# Side-chain swaps in an antibody Fv against Immunity protein 50

The target is Immunity protein 50 from Bacillota, or possibly one domain of it: MWHESLDKNVFISNLYNEIPELKNVRIAQIKIVDEGDRVTLVFDMPYFADKPPKKWIDAGYNTTIVYLDFFDIREINLKTVNNRYKGNIQITKDTDSTFTIFVTGSVEAKIKAGIGMIQSIEGYCNQLE

The starting Fv, with VH and VL each numbered sequentially: VH: EVQLVESGGGLVQPGGSLRLSCAASGFTFSIYDMHWVRQAPGKGLEWVSAISVSGRITYYADSVKGRFTISRDNSKNTLYLQMNSLRAEDTAVYYCAREGYDLESGTYFLDVWGQGTLVTVSS VL: DIQMTQSPSSLSASVGDRVTITCQASQDIRHKLNWYQQKPGKAPKLLIYDSDDLETGVPSRFSGSGSGTDFTFTISSLQPEDIATYYCQQLSNRPATFGQGTKVEIK

The predicted pose of the binder on its target:
């Protein structure tokens, strides 16, 4: 599953009974920072946490959002023809221990990186539909 | 018992260098991200630097970028801070701190602190 | 970078008083706000993480609340041993940032 090779992957495993594939998810941000040495990918999970923290329930959150960071960037290709991105996200760790990230949909991207981690996972109220 | 002990502080002239060490004991050092935090005399806490468990990811405050280097040796349970091109404003007590993580909330915090080592930069 | 603004910078209160300290983040950090106590001449000590969760061994007179950008730290009944400087801190993103601190004294 997409999270298994990323650093800091335990919290997301506590939130879901079974972590879903990232199909047609809202992609909130693709950020290239630190002079190209870091890429942040921000997306909604396909559905809200199965086992949300009590504070998320009390706040009335209905959506889980994930912040991934990739470092030691080897390649970035990014193509878009519009805004309000949705797409499929595939994350694999290659035999040379590098990550390859493919985003397909209304935004298309390929990212290769030496290091990948889940930086944070949050809840929020999504009113879109 | 969980402990962090800093050493290597002292008096140095502007432009000089010092290397701080932080010896960890009572816990598995190699699975924790580590931080340096400093406090100038009579002032508040200022975050300085952090390093990931493997040592491959490092972070620095803008005030120290290019002058300070954080590193770790997991075989010796030791965190380091190499401080070059020291300035008077670097005068502070330097703390090392362990980054804890709460799995239920997904929250990071600094749960174990050393007692600090004083660095004085003065001509 | 996320700026943390604490208020007040200092306060004096009597033993048994309720003490309130506020912290404001420059952007939404959800509940990911920590509080530290630093007694004179000592290292900081974690009291509260994730806005309102008490660290093990922390007395129940300490509490926290808030989310988003506005957070509150409360001592329900001030004790002599609570003389310290208190700091809020975010570590939801790096670089970590601290508030400037609130010095609490007994009248």

All structures and changes in binding described here are computed predictions, and none has been checked by measurement.

(1) The first candidate makes the swap VH Y108Q in the starting design, which serves as the template. The CDR-H3 tyrosine rests against target K8. Predicted affinity is about the same, and the swap is not kept. The glutamine only grazes target K8 and Q119, and VL R94 loses its hydrogen bond to Q119, which suggests that neither this bond nor the ring contributes much.

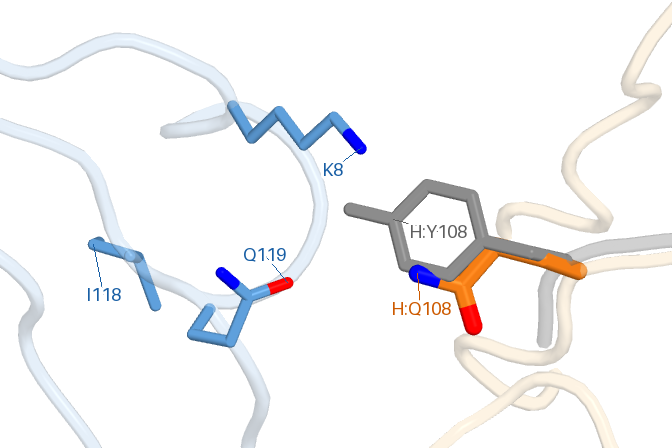
VH Y108Q with target K8, I118 and Q119, showing the old side chain in gray, the new one in orange and target residues in blue. Each close-up shows one of several predicted models, with close polar atoms joined by dashes; the description keeps to bonds found in a majority of the models.

(2) VH D33V replaces a CDR-H1 aspartate that forms a salt bridge with target K8. The candidate is a far poorer predicted binder and is dropped. No reliable bound structure emerges, so the valine's contacts are unknown. A likely cause is that a hydrophobic side chain cannot balance the lysine's charge.

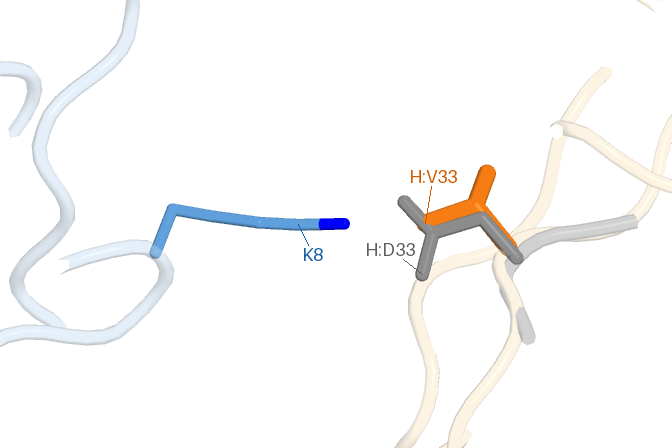
VH D33V overlaid on the template's pose, with target K8.

(3) VL D50I + D52R changes CDR-L2 aspartates that both form salt bridges with target K55, with D50 adding a backbone hydrogen bond. Predicted affinity falls sharply, and the template stays. The candidate cannot be placed on the target with confidence. Removing acids and adding a positive charge probably spoils the acidic site that receives K55, although the blame cannot be divided between the swaps.

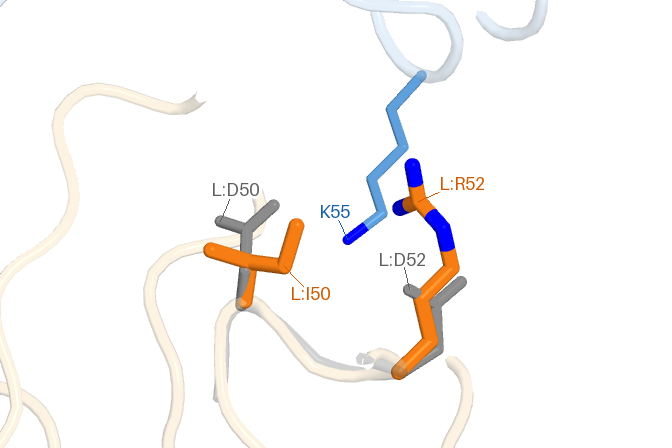
VL D50I + D52R overlaid on the template's pose, with target K55.

(4) VL K32R alters a CDR-L1 lysine that hydrogen-bonds to the backbone of target I121 and lies against target E122 in a salt bridge. The modelled interaction gets stronger, and this candidate becomes the template. Arginine makes the same contacts, so these alone do not explain the gain. Its broad guanidinium group may reach the backbone and the carboxylate with better geometry.

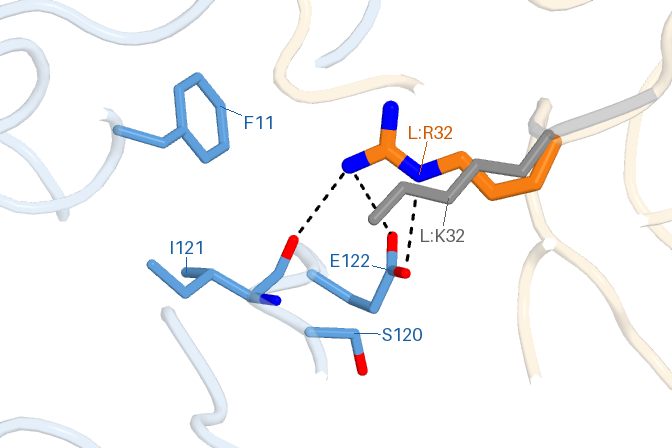
VL K32R with target F11, S120, I121 and E122.

(5) VL R32Y puts an aromatic ring in place of the new arginine, which engages target I121 and E122. Predicted affinity falls, so arginine stays. The tyrosine hardly reaches either residue, and VL H31 loses its packing against target Y61. Meanwhile VL R30 gains a salt bridge with target E122, and VL D50 packs against target K55. These additions apparently fail to make up for the contacts lost.

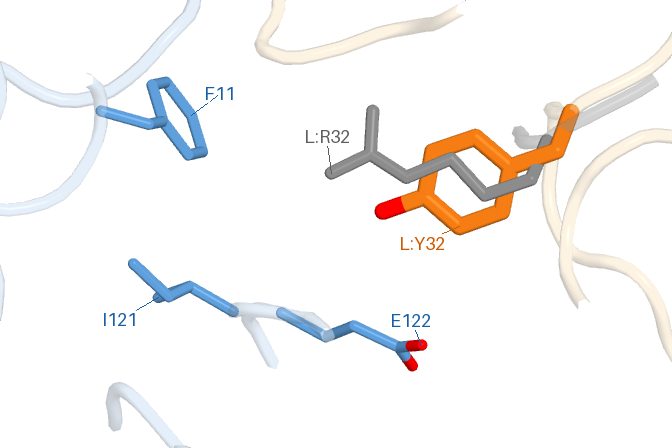
VL R32Y with target F11, I121 and E122.

(6) VH R56V + VL H31D changes both chains. In the template, VH R56 in CDR-H2 lies against target I115 and forms a salt bridge with target D72, near the like-charged target R74. VL H31 in CDR-L1 rests on target K55 and Y61. The candidate is a poorer predicted binder and is set aside. Valine retains only the I115 contact, aspartate just brushes K55, and VL R32 no longer packs against target E122. The lost salt bridge or the looser VL packing could be responsible.

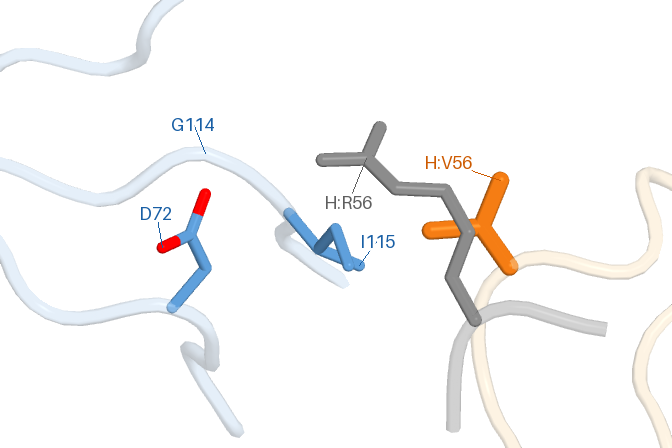
VH R56V with target D72, G114 and I115.

(7) VL R30F replaces a CDR-L1 arginine that lies along target E122 and hydrogen-bonds to the backbone of target G123. Predicted affinity rises, and the swap joins the template. Phenylalanine keeps the E122 contact and also covers target I65 and Y67. VL H31 gains a hydrogen bond to target Y61, and VL R94 a backbone hydrogen bond to target R38. Burying this largely nonpolar strand surface is probably worth more than the bond to G123.

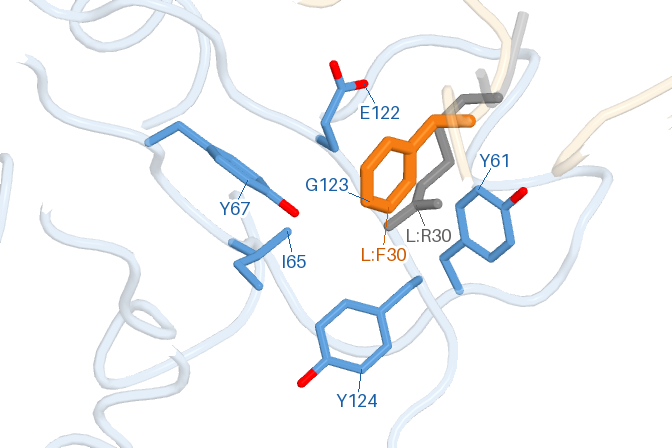
VL R30F with target Y61, I65, Y67, E122, G123 and Y124.

(8) VH E104S shortens a CDR-H3 glutamate that only skims target F11 and P53. The modelled interaction is essentially unchanged, and the template stands. Serine is equally peripheral, although VL R94 gains packing and a backbone hydrogen bond with target Q119. The side chain at VH 104 seems too remote to matter much.

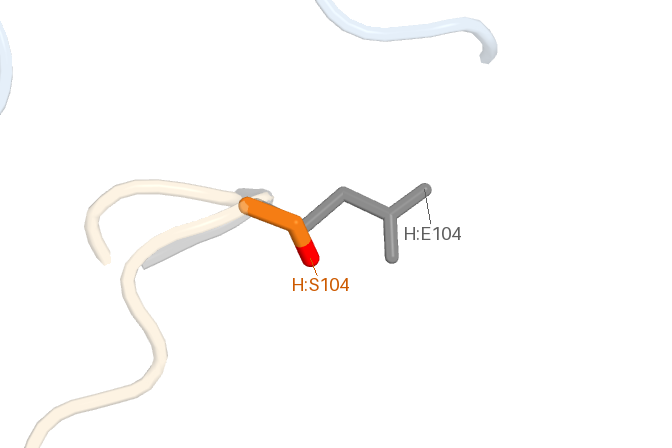
VH E104S, with no target residue near enough to draw.

(9) VH V53D puts an acid at a CDR-H2 position with no consistent target contact. Predicted affinity holds level, and the swap is not adopted. The aspartate also finds no steady partner, which probably explains the result. A salt bridge appears between VH K65 and target D34 without evident benefit.

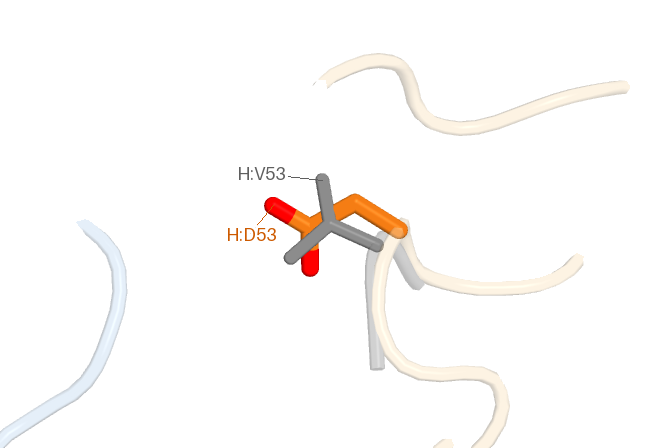
VH V53D, with no target residue close enough to show.

(10) VH Y59R replaces a CDR-H2 tyrosine that leans on target F71. The candidate is a comparable predicted binder, so tyrosine remains. Arginine preserves the F71 contact and adds a salt bridge with target D34. The new pair may only repay the cost of drawing its charges out of water.

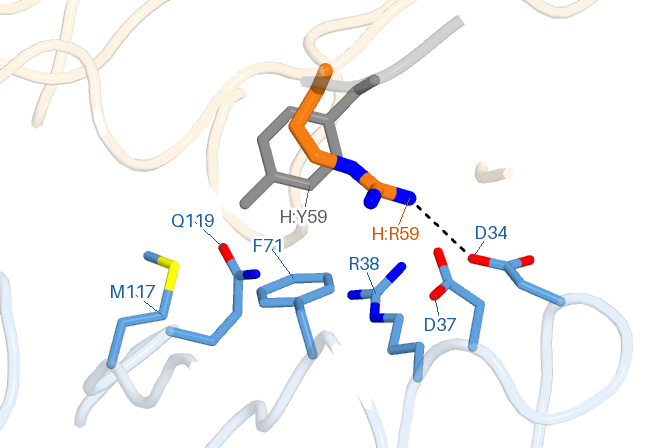
VH Y59R with target D34, D37, R38, F71, M117 and Q119.

(11) VL R32Y returns, now on the template carrying VL F30. The arginine still bonds to the backbone of target I121 and pairs with target E122. The modelled interaction gets much weaker, and the candidate is discarded. Here tyrosine keeps the backbone bond and packs against target S120 and E122, while VH K65 pairs with target D34. The missing salt bridge to E122 is thus the likely cause. The loss may exceed that in candidate 5 because VL 30 no longer has an arginine to take over the pairing.

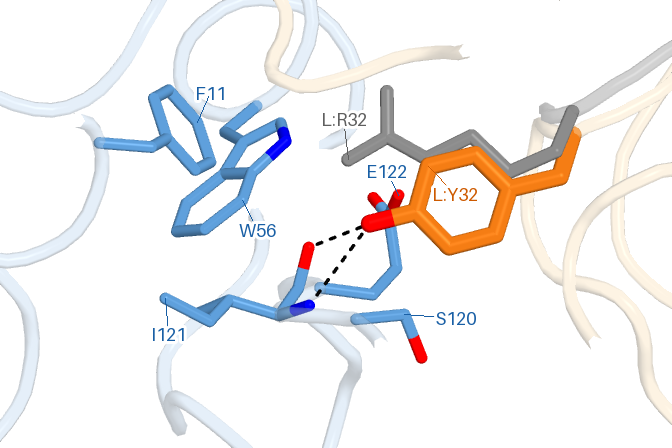
VL R32Y with target F11, W56, S120, I121 and E122.

(12) VH S105Y enlarges a CDR-H3 serine in marginal contact with target F11. Predicted affinity scarcely moves, and the template keeps serine. The ring settles against target P53 and K55, and the contacts do not explain why this added packing brings no gain.

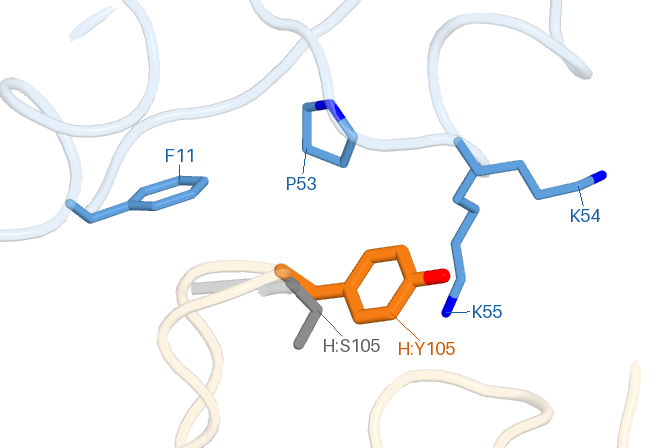
VH S105Y with target F11, P53, K54 and K55.

(13) VH E104S + VL S92F changes two loosely engaged residues. The glutamate skims target F11 and P53, and the CDR-L3 serine grazes target Q119, S120 and E122. The candidate is a better predicted binder, and both swaps enter the template. VH S104 remains peripheral, whereas VL F92 sits against target Y67, S120 and E122. Since E104S alone makes little difference in candidate 8, the phenylalanine probably supplies the gain by extending the covered surface next to VL F30.

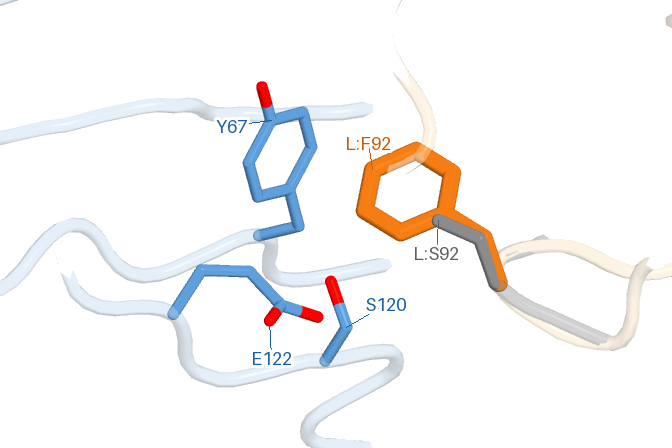
VL S92F with target Y67, S120 and E122.

(14) VH L103D + G106L alters CDR-H3, where the leucine rests on target N14 and the glycine lightly touches target F11. Predicted affinity stays about level, and neither swap is retained. The aspartate makes only slight contact with F11 and N14, while the new leucine nestles among target F11, L15, P53 and W56. VH Y101 and Y108 gain packing with F11, as does VL N93 with target Q119, but VL H31 loses its packing with target Y61. Gains and losses may cancel.

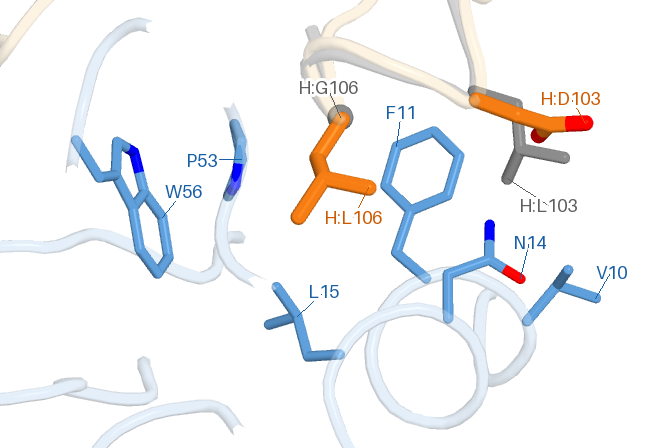
VH L103D + G106L with target V10, F11, N14, L15, P53 and W56.

(15) VL D52N neutralizes a CDR-L2 aspartate that forms a salt bridge with target K55. The modelled interaction is about as strong as before, and the template is unchanged. Asparagine hydrogen-bonds to K55 instead, which probably suffices while VL D50 and D53 supply negative charge.

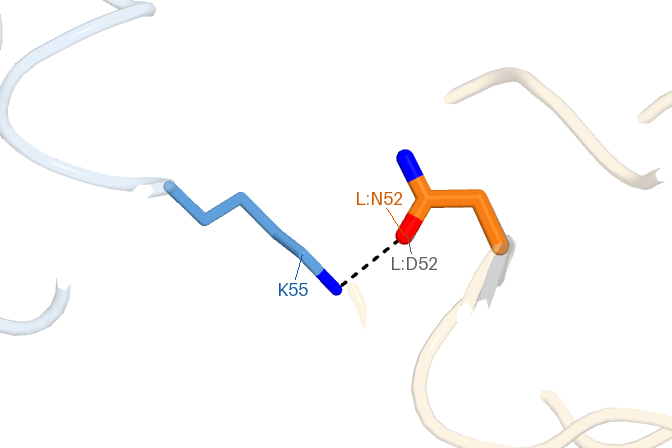
VL D52N with target K55.

(16) VH G106N adds a polar side chain where the CDR-H3 glycine barely reaches target F11. The candidate is a similar predicted binder and is not carried forward. The asparagine and VH L103 both pack against F11, and VL N93 hydrogen-bonds to target Q119 in place of VL R94. Packing is lost between VH I57 and target M117 and between VH Y108 and target K8, possibly offsetting the additions.

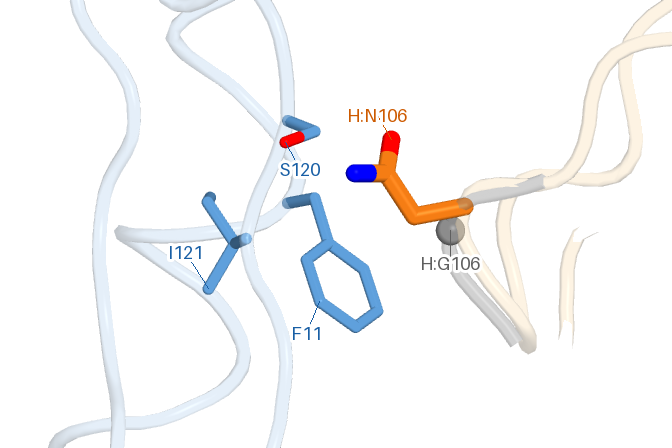
VH G106N with target F11, S120 and I121.

The best design is candidate 13, which carries VH E104S and VL R30F + K32R + S92F. It is a far better predicted binder than the starting Fv, and its interface is modelled with confidence.

Its sequence is: VH: EVQLVESGGGLVQPGGSLRLSCAASGFTFSIYDMHWVRQAPGKGLEWVSAISVSGRITYYADSVKGRFTISRDNSKNTLYLQMNSLRAEDTAVYYCAREGYDLSSGTYFLDVWGQGTLVTVSS VL: DIQMTQSPSSLSASVGDRVTITCQASQDIFHRLNWYQQKPGKAPKLLIYDSDDLETGVPSRFSGSGSGTDFTFTISSLQPEDIATYYCQQLFNRPATFGQGTKVEIK

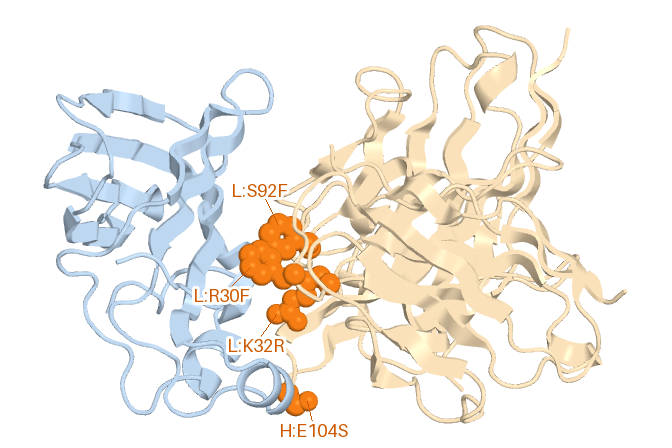
The final complex, with the target in pale blue, the binder in pale orange and side chains that differ from the start as orange spheres.

The predictions favor a binder that matches the target's charges and covers its strand surface. Phenylalanines suit VL 30 and VL 92, which together cover target I65, Y67, S120 and E122. Beside them, VL 32 needs a positive side chain, preferably arginine, to pair with E122 and bond to the backbone of target I121. Target K8 is met by acids at VH 33 and VH 99, and target K55 by acids at VL 50, 52 and 53, with asparagine tolerated at VL 52. VH R56, VH I57 and VL H31 provide surrounding contacts, although their separate contributions are untested, as are those of VH E99, VL D50 and VL D53.

The predictions argue against tyrosine at VL 32, valine at VH 33, and the combinations VL D50I + D52R and VH R56V + VL H31D. They show little reward for the extra CDR-H3 packing tried around target F11 and P53, or for a new salt bridge to target D34.